Side-chain replacements in a nanobody against a bacterial four-helix bundle protein

The site on this bacterial four-helix bundle protein posed a mixed chemical problem: it combined helix surfaces with loops, and hydrophobic side chains with charged ones. A binder had to cover the nonpolar surface without stranding polar groups away from water. All structures and binding outcomes described here were computed, not measured.

Target sequence: MELRGYKDLIVWQKSMDLVKFVYKITDQLPKQEQFVLTSQMLRAAISIPSNIAEGWSRNRKLEFIRFFEMAYASSSELETQLLICKDRYTKIDYNQALNLIVEIQKMLSKMIQNQKLNSNY

Starting nanobody, the first lead: QVQLQESGGGLVQAGGSLRLSCAASAALSDLLLIGWYRQAPGKERAAAAAAFFFGGTIAADSVKGRFTISRDNAKNTVYLQMNSLKPEDTAVYYCAAIPFEGPRELYWGQGTQVTVSS

Co-folded model of the target and the binder:
Amino acid sequence: MELRGYKDLIVWQKSMDLVKFVYKITDQLPKQEQFVLTSQMLRAAISIPSNIAEGWSRNRKLEFIRFFEMAYASSSELETQLLICKDRYTKIDYNQALNLIVEIQKMLSKMIQNQKLNSNY
Amino acid sequence: QVQLQESGGGLVQAGGSLRLSCAASAALSDLLLIGWYRQAPGKERAAAAAAFFFGGTIAADSVKGRFTISRDNAKNTVYLQMNSLKPEDTAVYYCAAIPFEGPRELYWGQGTQVTVSS
């Protein structure tokens, strides 16, 4: 109904979906991972949409861009953690999460590049 | 703070096309978003399509695939190309923008009438 900004961003919506898939993965991990892979992967996953949303609240364009860069960095951290998790827990399905990360990274890269070109005017 | 001026509204037959323009008094790069809302008779004003300063766009489900938003940064102008128009698209169309600076509120144009006859 009303435009709310960051919630209307496809990259934010997909990053919220990514958090759901990461929870599905970490729910299948053994208790010994609770303070290792589970906590690290959820922290990185939640940071992606959180940084996108926080960038929206910033009144300066360069700070806005910086938060998108932090979201990208969190996506790379999570991707690494998912690959580590996949090597150890091979029976879990990682495909939806890894595919979403690639989509999110492409969107964030394009957004960051577009703003660097505009800022260098 | 930002002034917005719409143009291009009018009467069109169902299945036809129309292009709306919105000239902004500020550089488009100073706007967090700029886009189009519409208000049909007896309805609340609702977002139709918007463009973000980083190039991303959104569109309402009811207009997806039919409406395309584009921008000309040199002219500080955004466009709404409306194709395959339906009588239900009949509304006052408002240009709206949120500046980067300030309280993150929408600034509105005066509106342009689009009427789609069956």

Residues were numbered sequentially along each chain, not by an antibody convention. Every replacement was in the nanobody, and each mutant was compared with the current lead.

The predicted effect of R104Q, in CDR3, was to lower affinity. The arginine had hydrogen-bonded to the backbone of target W56 and R58, and the mutant could not be placed reliably. Glutamine may have been too short to reach those groups.

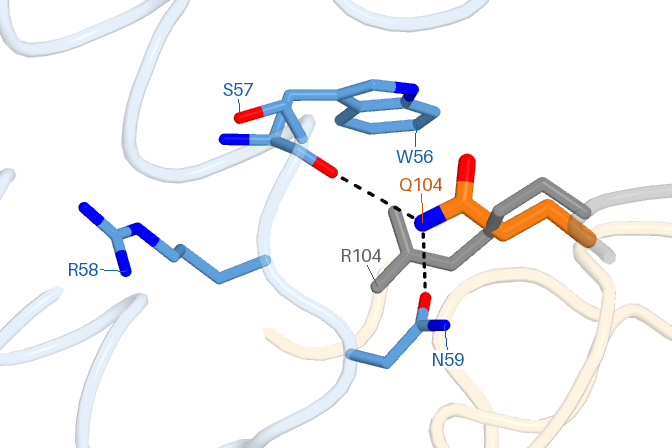
R104Q near target W56 and R58, with the old side chain gray, the new one orange and target residues blue. Throughout, dashed lines are the polar contacts of just the one model drawn; the text follows the consensus of the predictions, so the two can differ.

For the I58K mutant, in CDR2, predicted binding strength held about level. Isoleucine had rested against target L3; lysine instead touched M1, hydrogen-bonded to the E2 backbone and formed a salt bridge with D8. These gains may have been offset by lost aromatic contacts at binder F52 and F53. The lead kept I58.

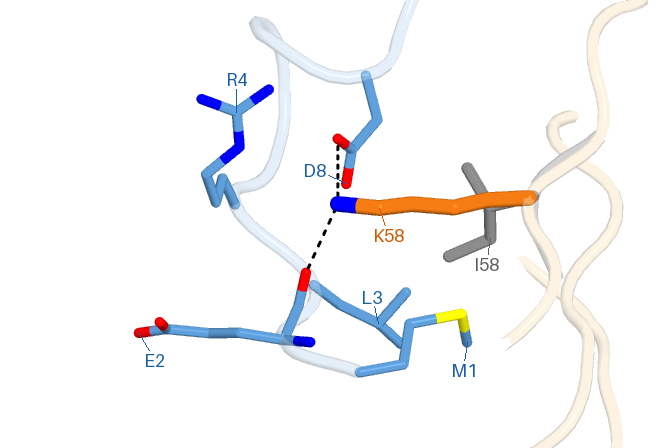
I58K with target M1, E2, L3 and D8, the old binder superimposed on the new pose.

What F100L produced in the model was weaker binding. The CDR3 phenylalanine had lain against target N59, K61 and F64. With leucine the binding geometry was uncertain, so no new contacts could be assigned.

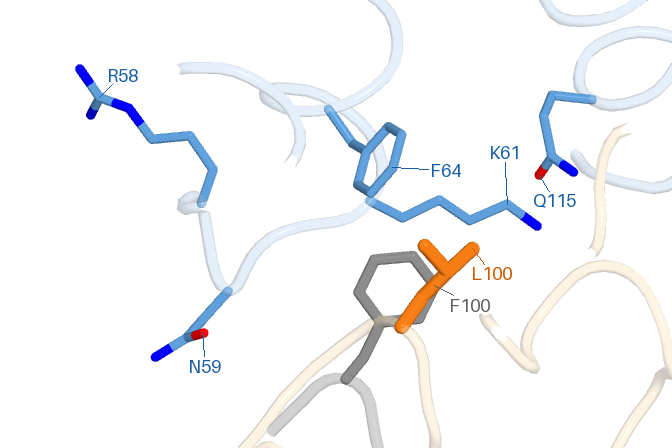
F100L beside target N59, K61 and F64.

L32K, in CDR1, pushed predicted binding upward and became the current lead. Lysine retained leucine's contacts with target W56 and F64 and added hydrogen bonds to the W56 and R58 backbone. Its hydrocarbon stem presumably stood in for leucine while its amine reached carbonyl oxygens. Binder R104 gave up its bond to target R58, and binder E101 gained one to the target K61 backbone.

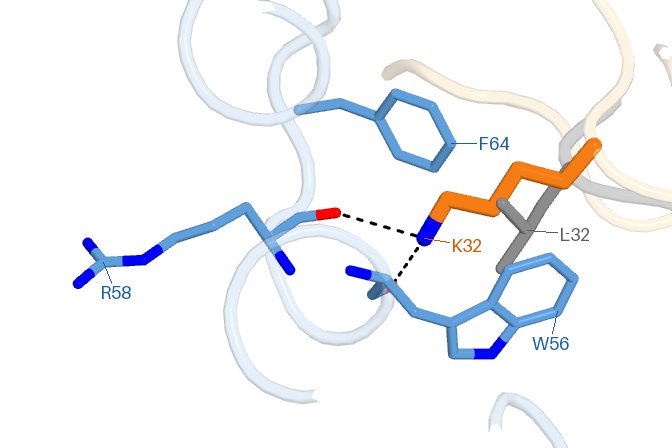
L32K with target W56, R58 and F64.

F100Y was predicted to lower affinity sharply. Phenylalanine now contacted target K61, F64 and Q115, whereas the tyrosine mutant yielded no dependable complex. The added hydroxyl may have lacked room or a polar partner.

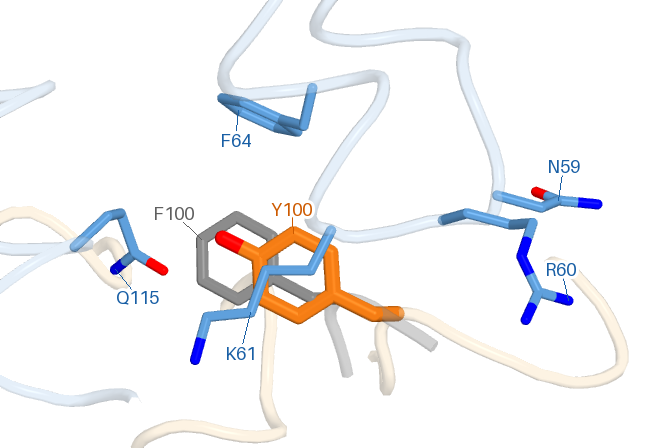
F100Y near target K61, F64 and Q115.

For the F52V mutant, computed binding strength fell steeply. The CDR2 ring had spanned target D8, L9 and W56, and without it no convincing arrangement emerged. Valine was probably too small to fill that space.

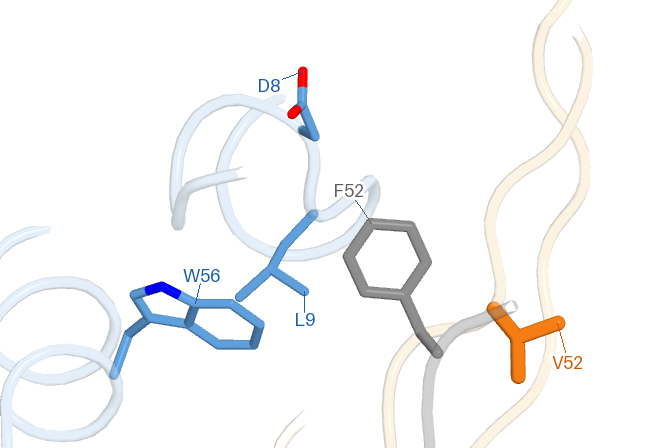
F52V among target D8, L9 and W56.

I58V produced weaker predicted binding. In the current lead, isoleucine touched target M1, L3 and D8, while valine reached only M1. Binder A50 gained contact with target L3, but binder E101 lost its hydrogen bond to the target K61 backbone, which may have contributed.

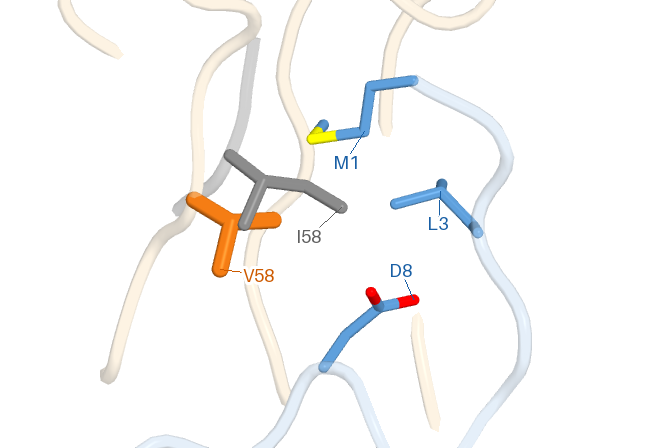
I58V facing target M1, L3 and D8.

F100I left modelled binding essentially where it was and was not retained. Isoleucine preserved the contacts with target K61 and F64 but not Q115, while binder F53 gained W56 and F68. A ring was therefore apparently dispensable. The contacts did not explain why leucine, tested before L32K, had fared worse.

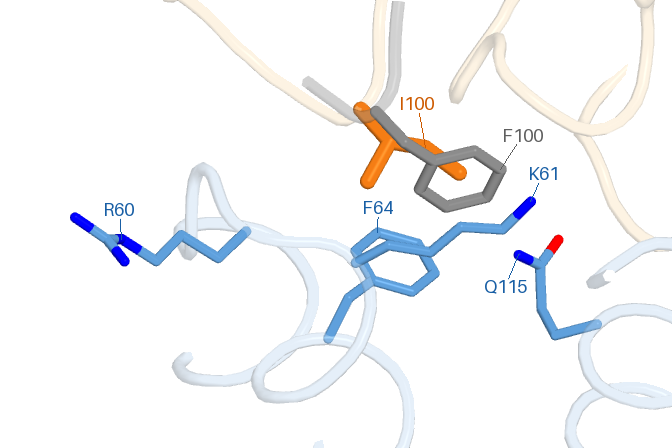
F100I beside target K61, F64 and Q115.

The expected effect of A59W, in CDR2, was reduced affinity. Alanine had only grazed target M1, and the tryptophan mutant had no well-defined placement. The large indole may have crowded the target's N-terminus.

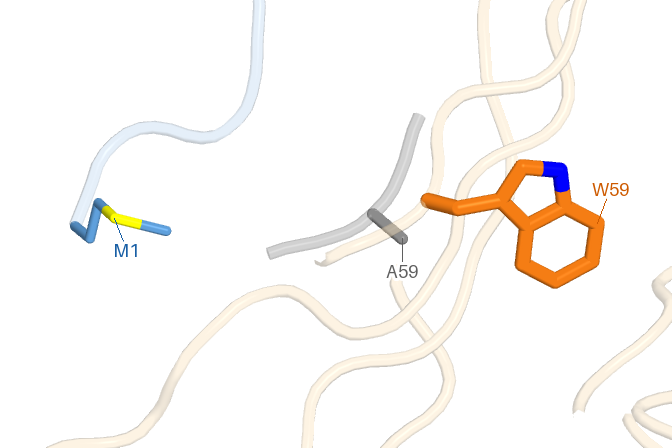
A59W next to target M1.

For the F54D mutant, in CDR2, predicted binding strength grew, and it became the current lead. Phenylalanine had contacted target L9 and M111; aspartate kept only M111. Neighboring binder F53, however, gained target L9 and W56 while releasing Q115. The smaller, polar residue may have let that ring settle into the hydrophobic patch.

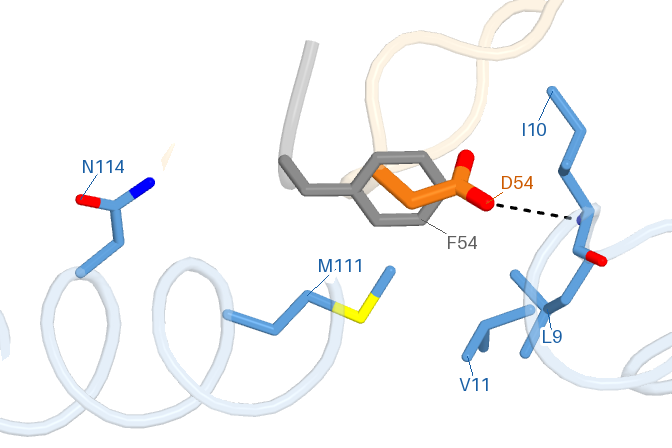
F54D near target L9, I10, V11 and M111.

What S29D produced was virtually unaltered binding in the model. The CDR1 serine had hydrogen-bonded to target N118. The mutant made backbone-mediated bonds with Q115 and N118, and binder D30 also bonded to N118, without net benefit. Serine stayed.

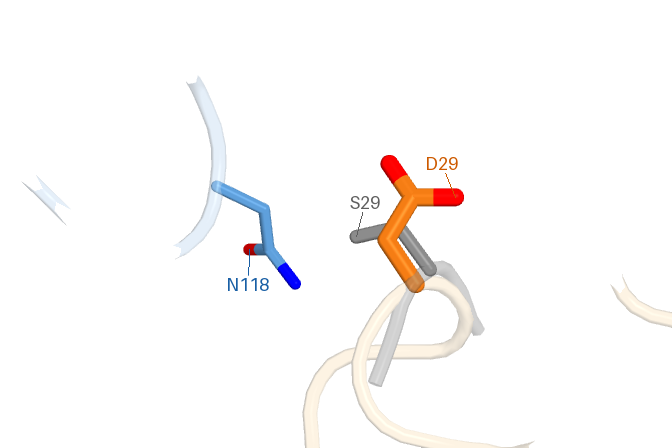
S29D alongside target N118.

S29H likewise moved predicted binding little and was set aside. Histidine leaned against target N118 in place of serine's hydrogen bond, suggesting that this particular bond contributed little.

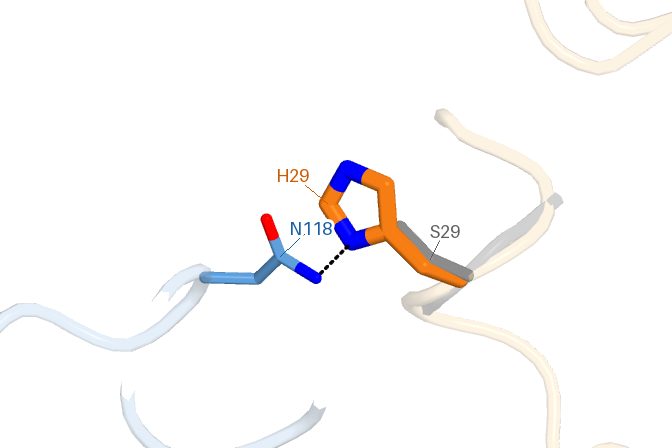
S29H alongside target N118.

G102V, in CDR3, was computed to lower affinity. Glycine had formed a main-chain hydrogen bond with target N59, which valine merely brushed. A branched side chain probably hindered the close approach or loop shape that the bond required.

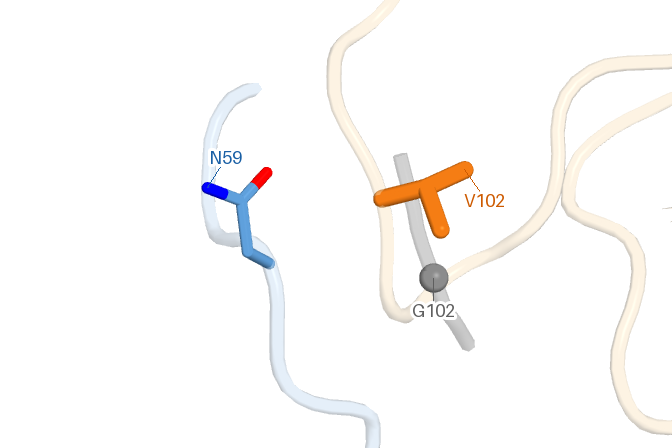
G102V opposite target N59.

For the E101Y mutant, expected binding strength shrank. The CDR3 glutamate had lain along target R60 and K61 and hydrogen-bonded to the K61 backbone. Tyrosine kept only a contact with K61, and a carboxylate plausibly suited this basic loop better.

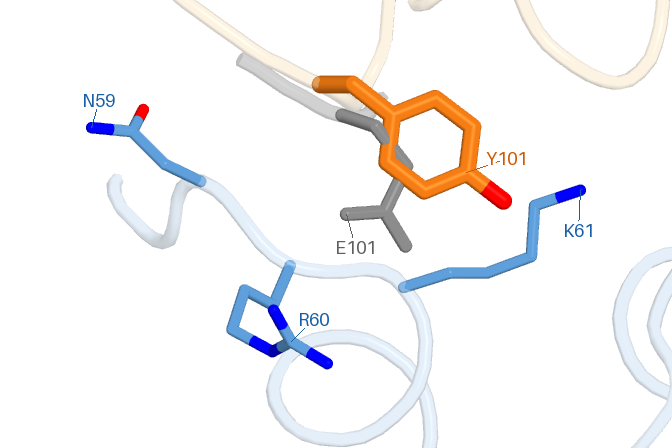
E101Y with target R60 and K61.

K32Y produced weaker modelled binding. Tyrosine contacted target L9, W56 and F64 and hydrogen-bonded to W56 and the G5 backbone, while binder R104 took over lysine's bonds to the W56 and R58 backbone. However, binder A47 and A50 lost target L3, and A47 lost its main-chain bond to M1. The bulky ring may have shifted the nanobody off the N-terminal segment.

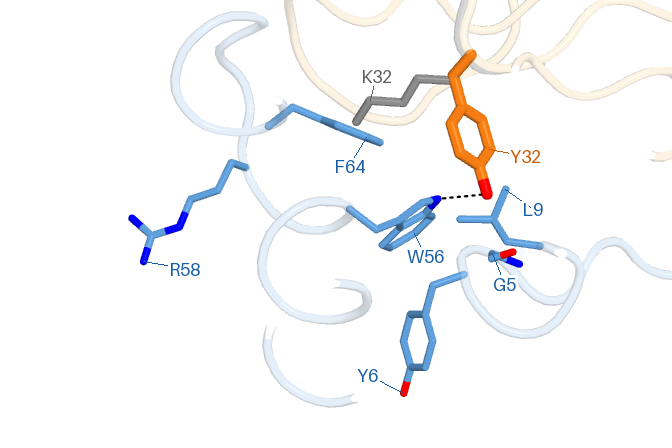
K32Y among target G5, L9, W56, R58 and F64.

F53L pushed predicted binding downward. The CDR2 phenylalanine had touched target L9, W56, F64, F68 and M111. Leucine missed L9 and F68, and binder G102 lost its bond to target N59. This largely aromatic patch appeared to need the broader side chain.

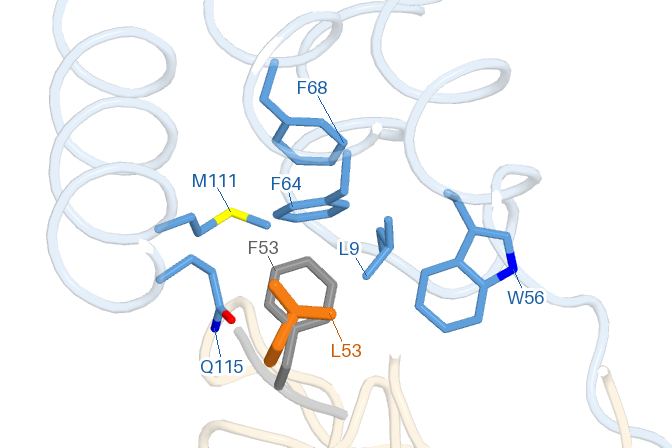
F53L with target L9, W56, F64, F68 and M111.

The modelled effect of I58E was lower affinity. Glutamate kept isoleucine's contacts with target M1 and D8 but lost L3, and it brought a negative charge close to D8. Repulsion was a likely cause, consistent with the tolerance of lysine here.

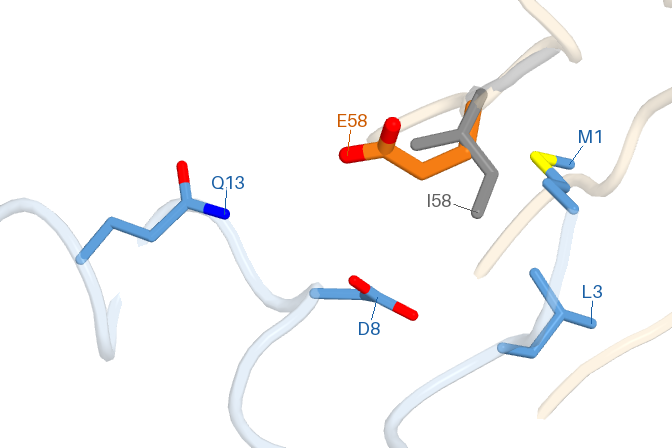
I58E near target M1, L3 and D8.

For the D54L mutant, predicted binding strength dropped markedly. Aspartate had touched target M111, and leucine extended to F64, F68 and Q115 as well, but binder F53 lost target L9, W56 and F68. As with the original phenylalanine, a hydrophobic residue at position 54 seemed to compete with F53.

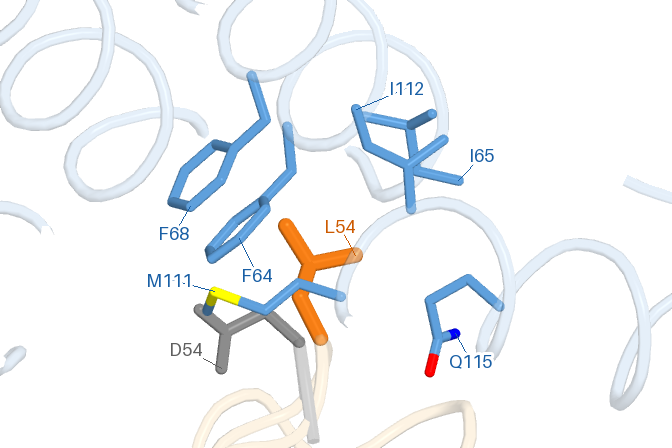
D54L with target F64, F68, M111 and Q115, the old binder superimposed on the new pose.

What I58P produced was tighter predicted binding, making it the current lead. Proline kept target M1 but gave up L3 and D8, while binder D54 gained target L9. Valine had also touched only M1 yet fared worse, so direct contacts did not explain the gain. Proline may have restrained the backbone in a favorable shape.

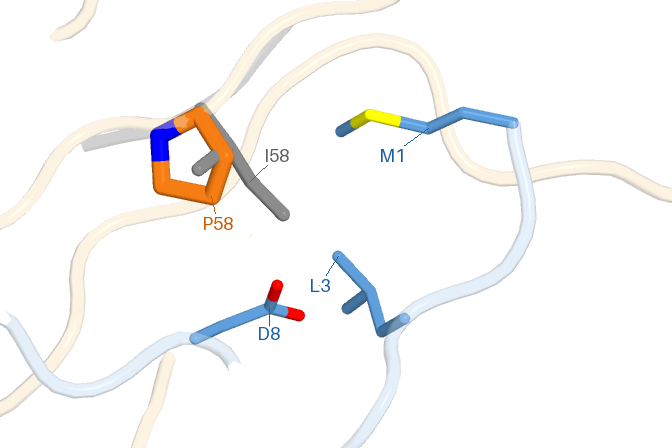
I58P beside target M1, L3 and D8.

The best design overall carried L32K, F54D and I58P. It was predicted to bind far better than the starting nanobody, although its modelled interface was only moderately certain.

Final sequence: QVQLQESGGGLVQAGGSLRLSCAASAALSDLKLIGWYRQAPGKERAAAAAAFFDGGTPAADSVKGRFTISRDNAKNTVYLQMNSLKPEDTAVYYCAAIPFEGPRELYWGQGTQVTVSS

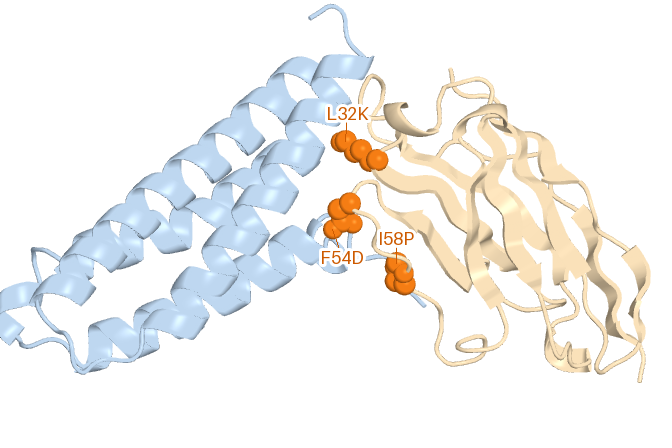
The final complex, with the target pale blue, the binder pale orange and side chains that differ from the start shown as orange spheres.

Overall, the predictions favored phenylalanines at binder positions 52 and 53, covering target L9 and W56, with F53 extending to F64, F68 and M111. Beside them they favored aspartate at 54, which in the final model hydrogen-bonded to the backbone of target I10 and V11. The target segment from W56 to K61 was best met through its backbone, by the long basic side chains of binder K32 and R104, the carboxylate of E101 and the main chain of G102. Target M1 and L3 were covered by binder L33, Y37, A47 and A50, with proline preferred at 58. Position 100 accepted phenylalanine or isoleucine against target F64, and position 29 tolerated each polar residue tried.

The predictions disfavored smaller side chains at binder positions 52, 53 and 104, large hydrophobic ones at 54, added bulk at 59 and 102, tyrosine at 32, 100 or 101, leucine at 100, and valine or a negative charge at 58. Extra contacts at one position were not enough when they came at the expense of contacts elsewhere.